The target is protein TonB from Betaproteobacteria: MRFIEKYPSRRAWLGAAMLAVLAACSSPPPAPAPAPAPAPSSRPAPAPAPAAAAPAPSAGGFVKLTAPGPVRNWNEVRLQAARRMVASNPNGTYMSRPPDILLAIPVLEVELNSDGSVRRIDVLRYPGQAPETTQIAIDAIKRAAPFGDVSRLPKPWKFVETFLFDDDKRFKPRTLDP

The starting minibinder is: MREFTEKDYEEMMERMKNNPEEMKKLREEEEDMFAIFAEAQEEFAKKKTGGKVSDSQMYRNYLRFKKRYLQ

Backbone model:
């Protein structure tokens, strides 16, 4: 039995990406993304994680966050989510440059409800070692949710994050690694 | 079975450069780029060397790819 389920509509061609190198061209979407926008959309919201995050000691050194700020596009959703994952988990994350040797790099897809709460988390890539890092990343996503109201954003309401784990099983979200 | 080498990386990249539709897909799927590129590396390594690419190697190769082709 094949489980194409983990690659719903948009991931079905990941395997075909290798075959498409061989010219298998049943590209699903004819509508290309917009023209190469020279848009300088590099507006890192100057609002860092809400400074009102009280340093209330919580079990395991996690920090309970206040409500997320508004988001206007998917780049802002990804930035807010990554910042919230770090802010809610200071002992399990790092912000320095990733080491040359990474323990593991799970990749997760997060599907959201319209209010930015987590609807589903799919594992797009399991790491080559340290399989427990995948669950650490899943828990970190759930802890950092919600990520902001996405009801006005284009569907599908989902984003991807790559987790750069070091040897101490701390991660840096790739979104925050320039 | 052997390690994924710099020559393997260059050969993989040459094949990808010669497929402009695949390069366009990678540019359009920015948030999925690492996962897509990692699968390409794993598939190439499986066919070419019978082995795997370490996660560290994958991320280093991805950063080179992004700097060279996605900026």

All structures and mutational effects here come from computation, and none was measured in an experiment.

The first mutant carries F34L, in binder helix 3. The starting design, which serves as the template, has no reliable placement on the target, so Phe34 has no assignable contacts. The mutation is predicted to be neutral. Exchanging the aromatic ring for leucine leaves the binding mode unresolved, and the template stays.

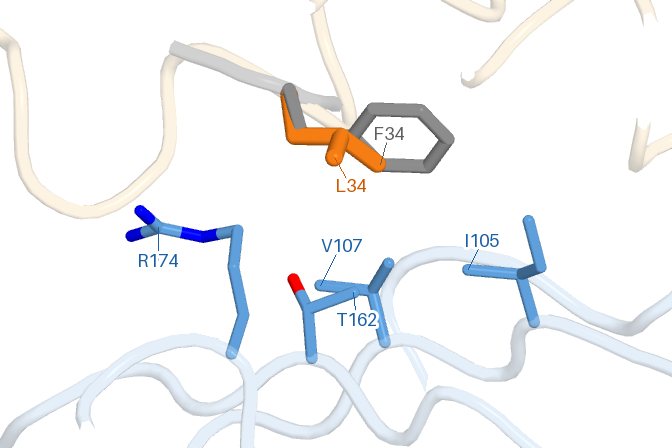
F34L on superposed binders near target Ile105, Val107 and Thr162, with the old side chain gray, the new one orange and target residues blue. Only one of the repeated predictions is pictured each time, with dashes for its possible hydrogen bonds; the description keeps to bonds found in a majority of the models.

E39Y replaces a helix 3 glutamate, whose partners are likewise unknown, with an aromatic residue. Predicted affinity is essentially unchanged. The binder still finds no convincing position, and Glu39 is retained.

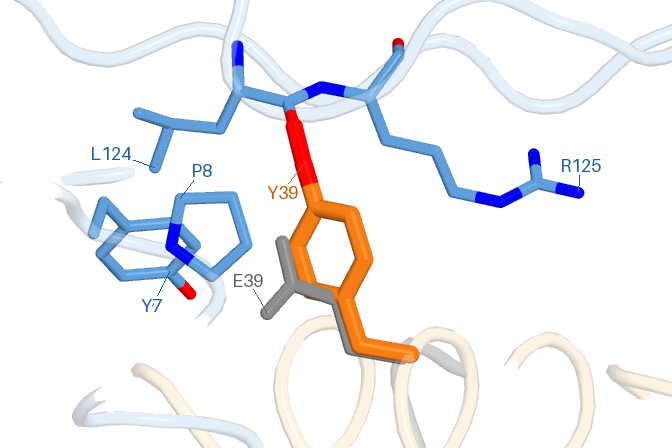
E39Y on superposed binders, beside target Tyr7, Leu124 and Arg125.

D55Q lengthens and neutralizes an aspartate in helix 4, again without defined contacts. This is predicted to be neutral. Gln55 is modelled against target Leu102, Leu103 and Ile105, but the packing brings no clear advantage and the mutation is set aside.

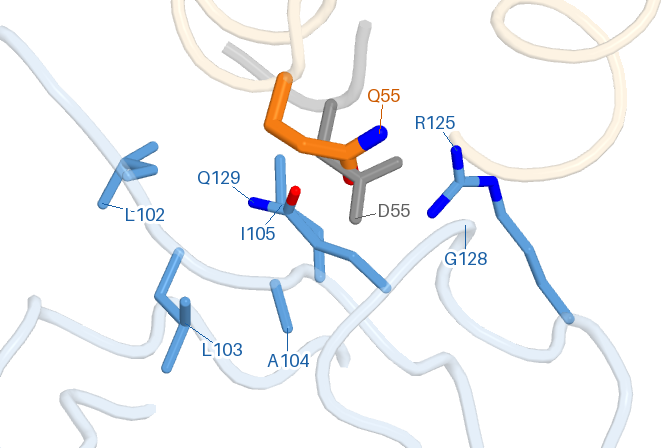
D55Q with target Leu102, Leu103 and Ile105.

I36L swaps a helix 3 isoleucine of uncertain surroundings for its isomer. Predicted affinity holds steady. Leu36 rests on target Arg11 and Leu14 without evident benefit, so the starting design remains the template.

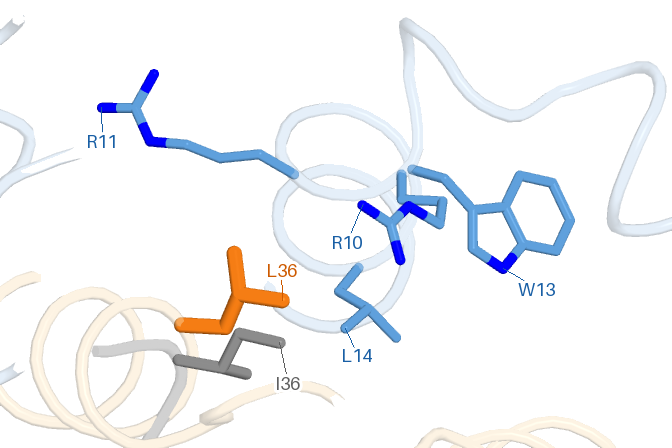
I36L near target Arg11, Trp13 and Leu14.

K66R keeps the positive charge of a helix 4 lysine that has no established partner. Predicted affinity increases, and this mutant becomes the template. Arg66 donates a hydrogen bond to the backbone of target Pro178, although it also lies near the similarly charged target Arg174. The bond may help settle the binder, but this mixed environment only partly explains the gain.

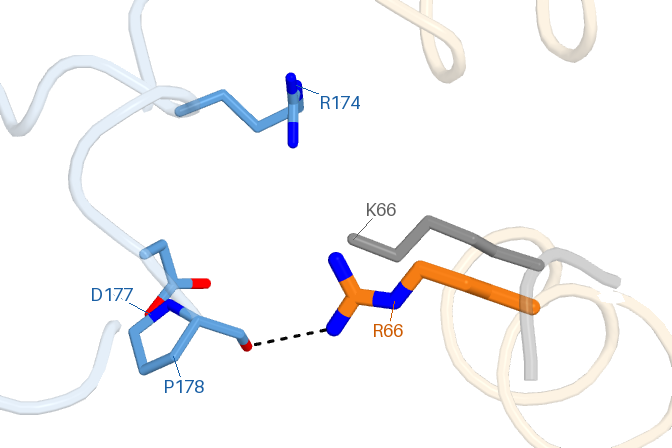
K66R beside target Arg174, Asp177 and Pro178.

R15E+E30L+A35L+E42W alters helices 1 and 3. In the template, Arg15 has no lasting target contact, Glu30 grazes target Asn75 and Arg78, Ala35 lightly meets target Val107, Val160 and Thr162, and Glu42 forms a salt bridge with target Arg125. The combination is predicted to be deleterious and is dropped. The binder loses its defined placement, perhaps because tryptophan cannot replace the salt bridge or because Leu35 crowds the target's strands, though the individual effects cannot be separated.

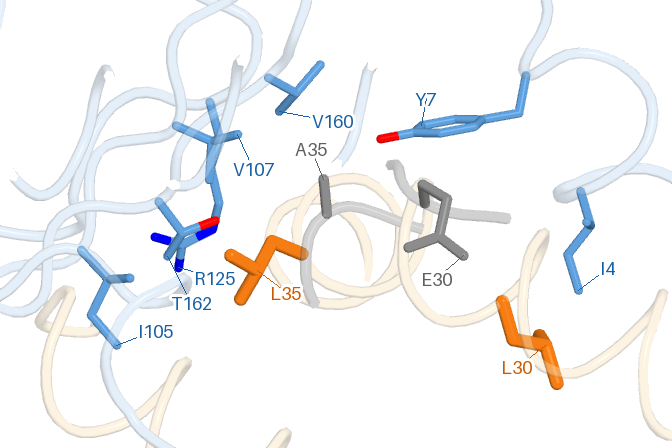
E30L and A35L on superposed binders, with target Val107, Val160 and Thr162.

R60K changes a helix 4 arginine that hydrogen-bonds to the backbone of target Asp100. The predicted effect is neutral. Lys60 simply leans on that aspartate, while the binder moves and its Glu31 gains a salt bridge with target Arg78. Loss and gain may cancel, and the template keeps Arg60.

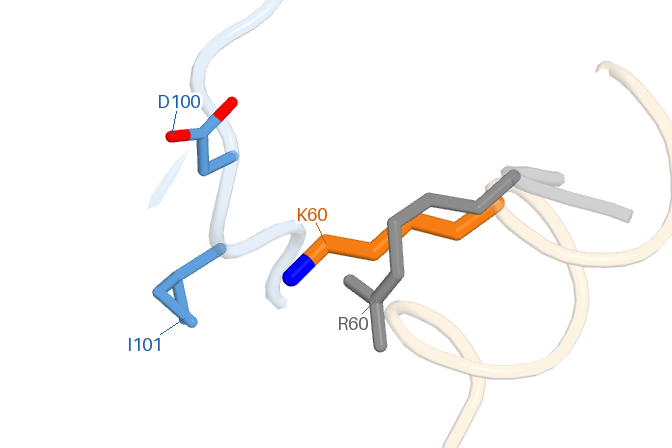
R60K next to target Asp100 and Ile101.

N19Q adds a methylene group to a binder loop residue with no persistent target contact. Predicted affinity decreases, so Asn19 stays. Gln19 just brushes target Val21 in an altered binding position, and the contacts offer no clear explanation for the loss.

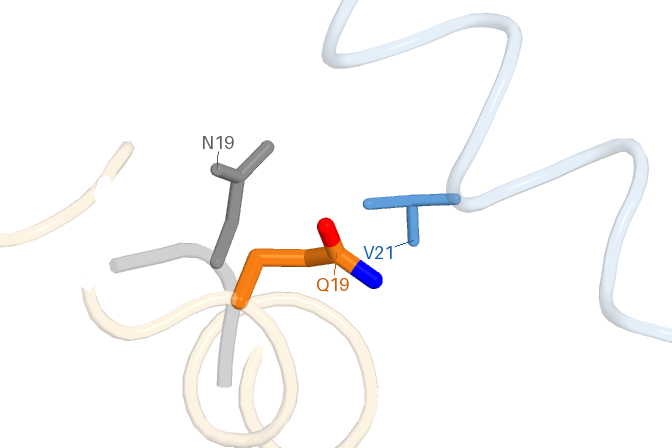
N19Q on superposed binders, near target Val21.

D55T replaces an aspartate that, in the current template, lies against target Ile105, hydrogen-bonds to the backbone of target Ile105 and Gly128, and pairs with target Arg125. The mutation is predicted to be deleterious and is discarded. No dependable complex emerges, probably because the neutral, branched threonine cannot reproduce this polar network.

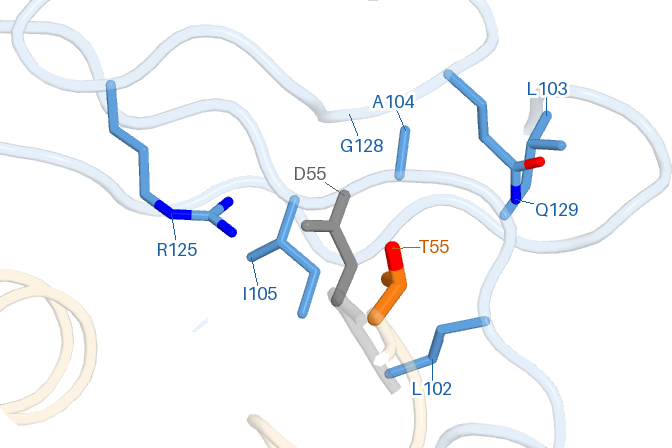
D55T among target Ile105, Arg125 and Gly128.

M33S puts a small polar residue in place of a helix 3 methionine that does not consistently touch the target. Predicted affinity increases sharply, giving a new template. Ser33 only skims target Arg174, but the binder repositions. Its Glu31 now forms a salt bridge with target Arg78, packs against target Val160 and hydrogen-bonds to that valine's backbone. Meanwhile, binder Phe34, Met58 and Tyr59 lose contacts with target Thr162, Arg125 and Asp177, respectively. The benefit therefore seems indirect: removing bulk at one position can let a neighbor engage.

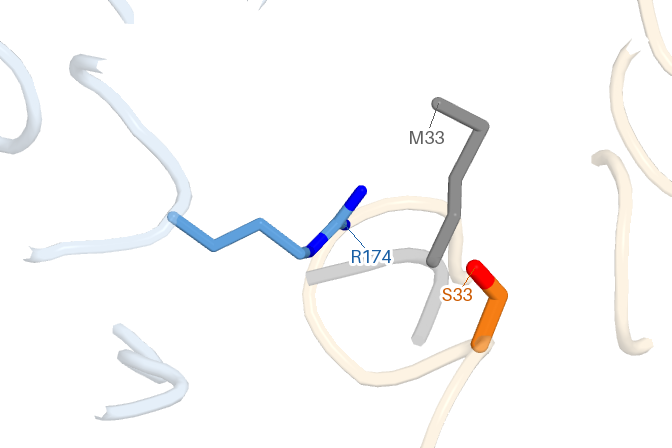
M33S beside target Arg174.

E31D+A35L+E42R+Y62R changes residues across helices 3 and 4. Glu31 engages target Arg78 and Val160, Ala35 sits on target Val107, Glu42 pairs with target Arg125, and Tyr62 hydrogen-bonds to target Arg174. Predicted affinity decreases steeply, and the template is unchanged. The mutant has no credible binding mode. Introducing arginines opposite target arginines plausibly causes repulsion, although the shorter Asp31 and the larger Leu35 may also contribute.

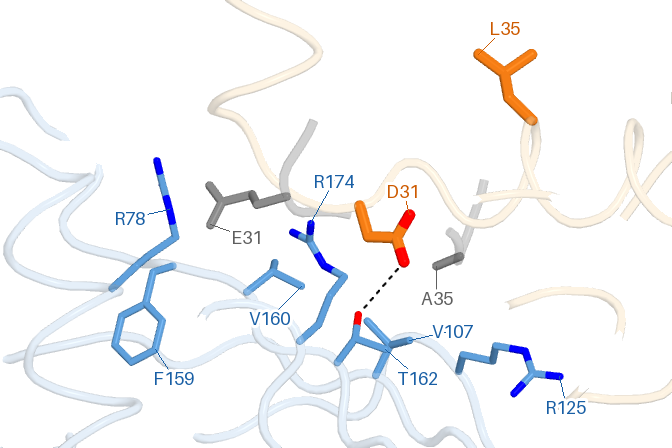
E31D and A35L with target Arg78, Val107 and Val160.

R66K restores the original lysine where the binder's arginine now lies near target Arg174 without its earlier hydrogen bond. The reversion is predicted to be neutral and is not adopted. The binder shifts, but Lys66 faces the same positive neighbor, suggesting that arginine has no special advantage in this background.

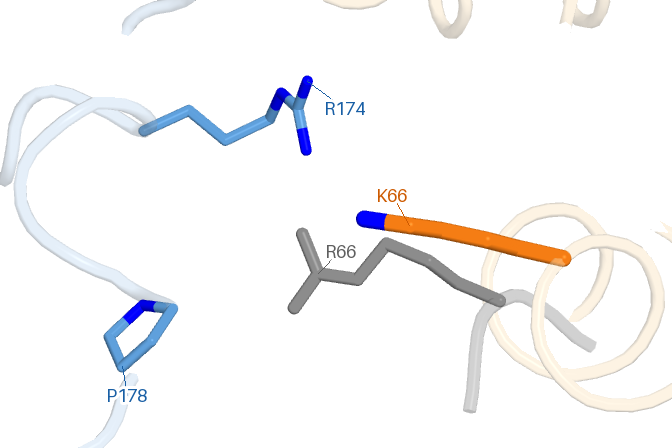
R66K near target Arg174 and Pro178.

R60E reverses the charge of the arginine bonded to the backbone of target Asp100. Predicted affinity stays about the same, and Arg60 remains. The binder adjusts its position and Glu60 makes no stable target contact, which implies that this hydrogen bond is dispensable.

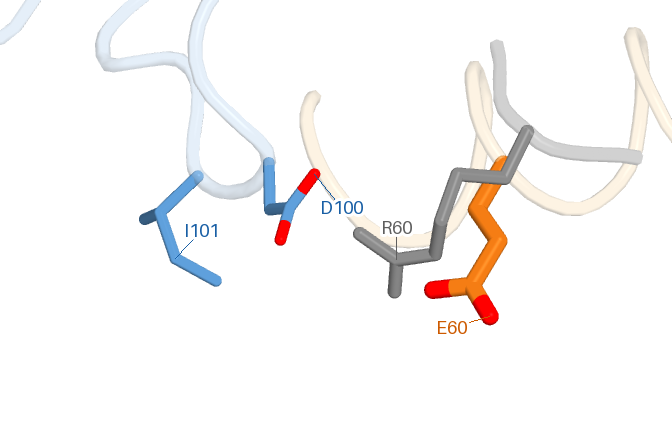
R60E alongside target Asp100 and Ile101.

D32S removes a helix 3 carboxylate that forms a salt bridge with target Arg11 and lies against target Val160. The mutation is predicted to be beneficial and enters the template. Ser32 makes only glancing contact with target Leu124 and Val160 as the binder resettles. These contacts do not account for the gain, though a small neutral side chain may be easier to accommodate beside hydrophobic residues than a charge.

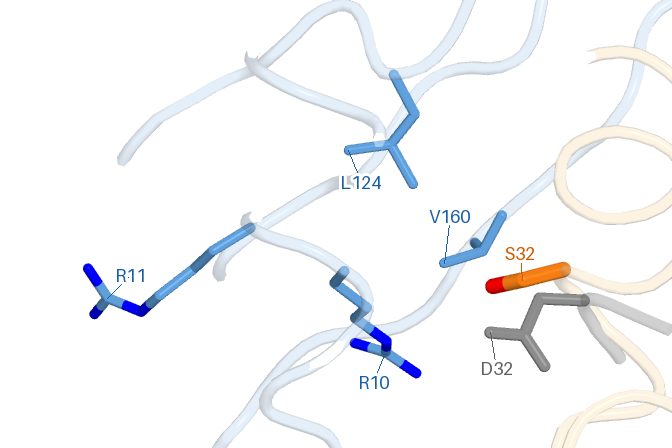
D32S with target Arg11, Leu124 and Val160.

E31G deletes the side chain that pairs with target Arg78, hydrogen-bonds to the backbone of target Val160 and packs against both. Predicted affinity decreases, so Glu31 is kept. Gly31 scarcely reaches target Arg78, Val160 and Thr162. In the rearranged complex, binder Phe34 gains contact with target Thr162 and binder Tyr59 with target Arg174 and Asp177, while binder Asp55 leaves target Ala104 and binder Tyr62 loses its bond to target Arg174. The exchange apparently cannot replace the glutamate's interactions, and glycine may also loosen helix 3.

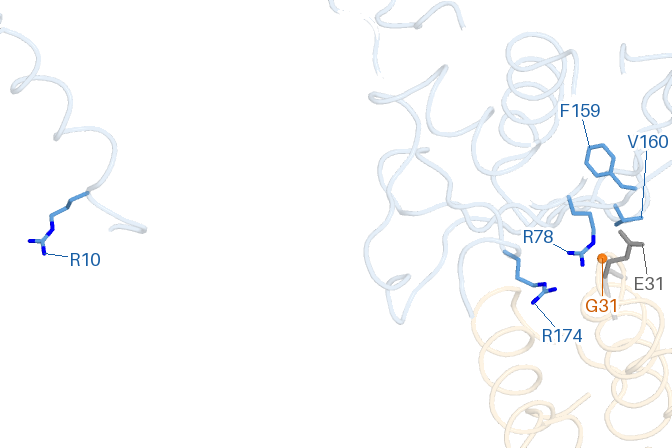
E31G near target Arg78, Phe159 and Val160.

R66K is tried on the template containing Ser32, where Arg66 is still close to target Arg174. There is no appreciable change in predicted affinity, and the template stands. Although the binder moves, lysine preserves the proximity of like charges, so the two basic residues appear interchangeable here.

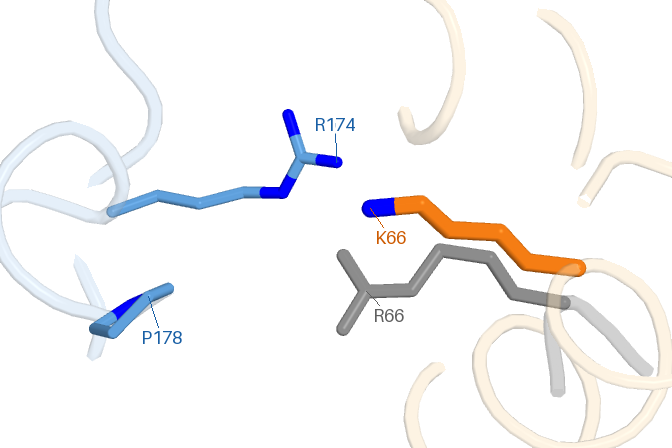
R66K with target Arg174 and Pro178.

E22L+M58I+Y59E+R66K combines a mutation in helix 2 with three in helix 4. Glu22 has no regular target partner, Met58 grazes target Arg125, Tyr59 lies on target Leu102, Ile105 and Leu164, and Arg66 neighbors target Arg174. Predicted affinity increases, and all four mutations are carried forward. Glu59 keeps the packing against target Leu102 and Ile105, gives up Leu164 and adds a salt bridge to Arg174. Ile58 still only grazes target Arg125, while Leu22 and Lys66 make no sustained contact. As the binder shifts, its Glu30 loses a salt bridge and its Tyr62 a hydrogen bond, both with target Arg174. Placing an acid by that arginine while withdrawing a positive charge is a plausible explanation, but no single mutation can be credited.

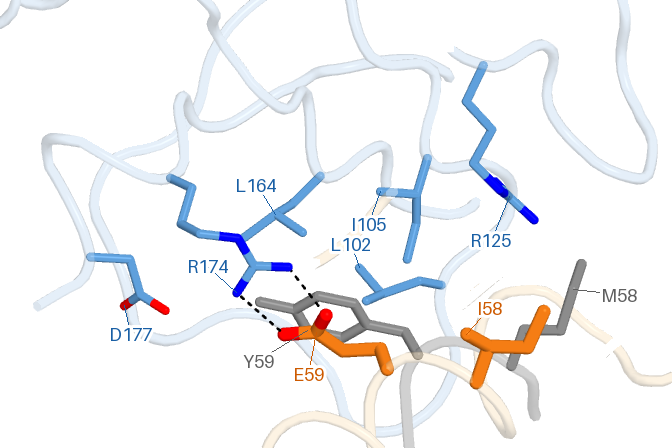
Y59E and M58I among target Leu102, Ile105, Arg125 and Arg174.

N19I+F34D+K47L+D55F changes two residues without steady target contacts, Asn19 in a loop and Lys47 in helix 3, along with two at the interface. Phe34 rests on target Ile105, Val107 and Arg125. Asp55 fits against target Ala104, Ile105 and Pro127, with its backbone hydrogen bonds and its salt bridge to target Arg125 intact. This mutant is predicted to be strongly deleterious and is rejected. It cannot be placed reliably, most likely because a charge lands on a hydrophobic patch while a bulky ring displaces a polar network, though neither change is tested alone.

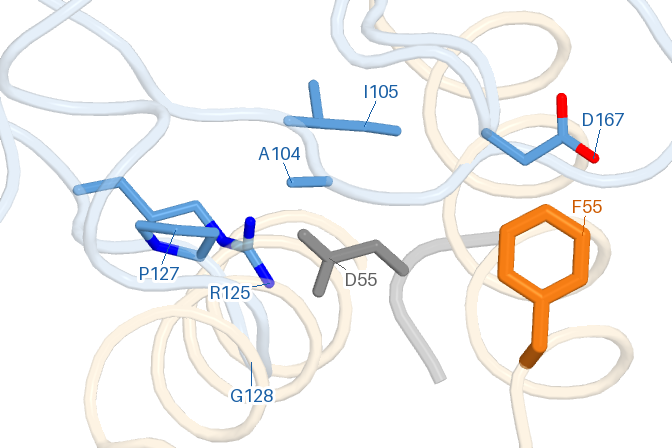
D55F on superposed binders, with target Ile105, Arg125, Pro127 and Gly128.

The best design overall is E22L+D32S+M33S+M58I+Y59E, with position 66 back at lysine. Its interface is modelled with confidence, and its predicted affinity is far above that of the start.

Its sequence is: MREFTEKDYEEMMERMKNNPELMKKLREEEESSFAIFAEAQEEFAKKKTGGKVSDSQIERNYLRFKKRYLQ

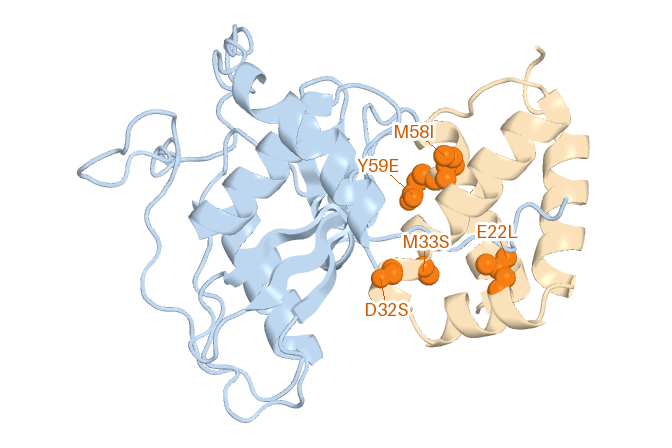
The whole final complex, with the target pale blue, the binder pale orange and side chains that differ from the start as orange spheres.

The predictions favor a binder whose helices 3 and 4 present acidic side chains to the target's basic residues: Glu31 to Arg78, Glu42 and Asp55 to Arg125, Glu59 to Arg174, and Glu43 to Lys6. Single mutations best support Glu31 and Asp55, which also hydrogen-bond to the target backbone. Among these charges, hydrophobic binder Phe34 covers target Ile105 and Val107, small binder Ala35 and Ala38 fit against target Val107 and Arg125, and binder Tyr62 lies along target Arg174. Serine is favored over the original residues at binder positions 32 and 33, whereas position 60 tolerates either charge and position 66 accepts lysine or arginine in the later templates. The predictions argue against glycine at 31, threonine at 55 and glutamine at 19. With less certainty, since the evidence comes from combined mutations, they also discourage a charge at 34, extra bulk at 35 and new arginines facing those of the target.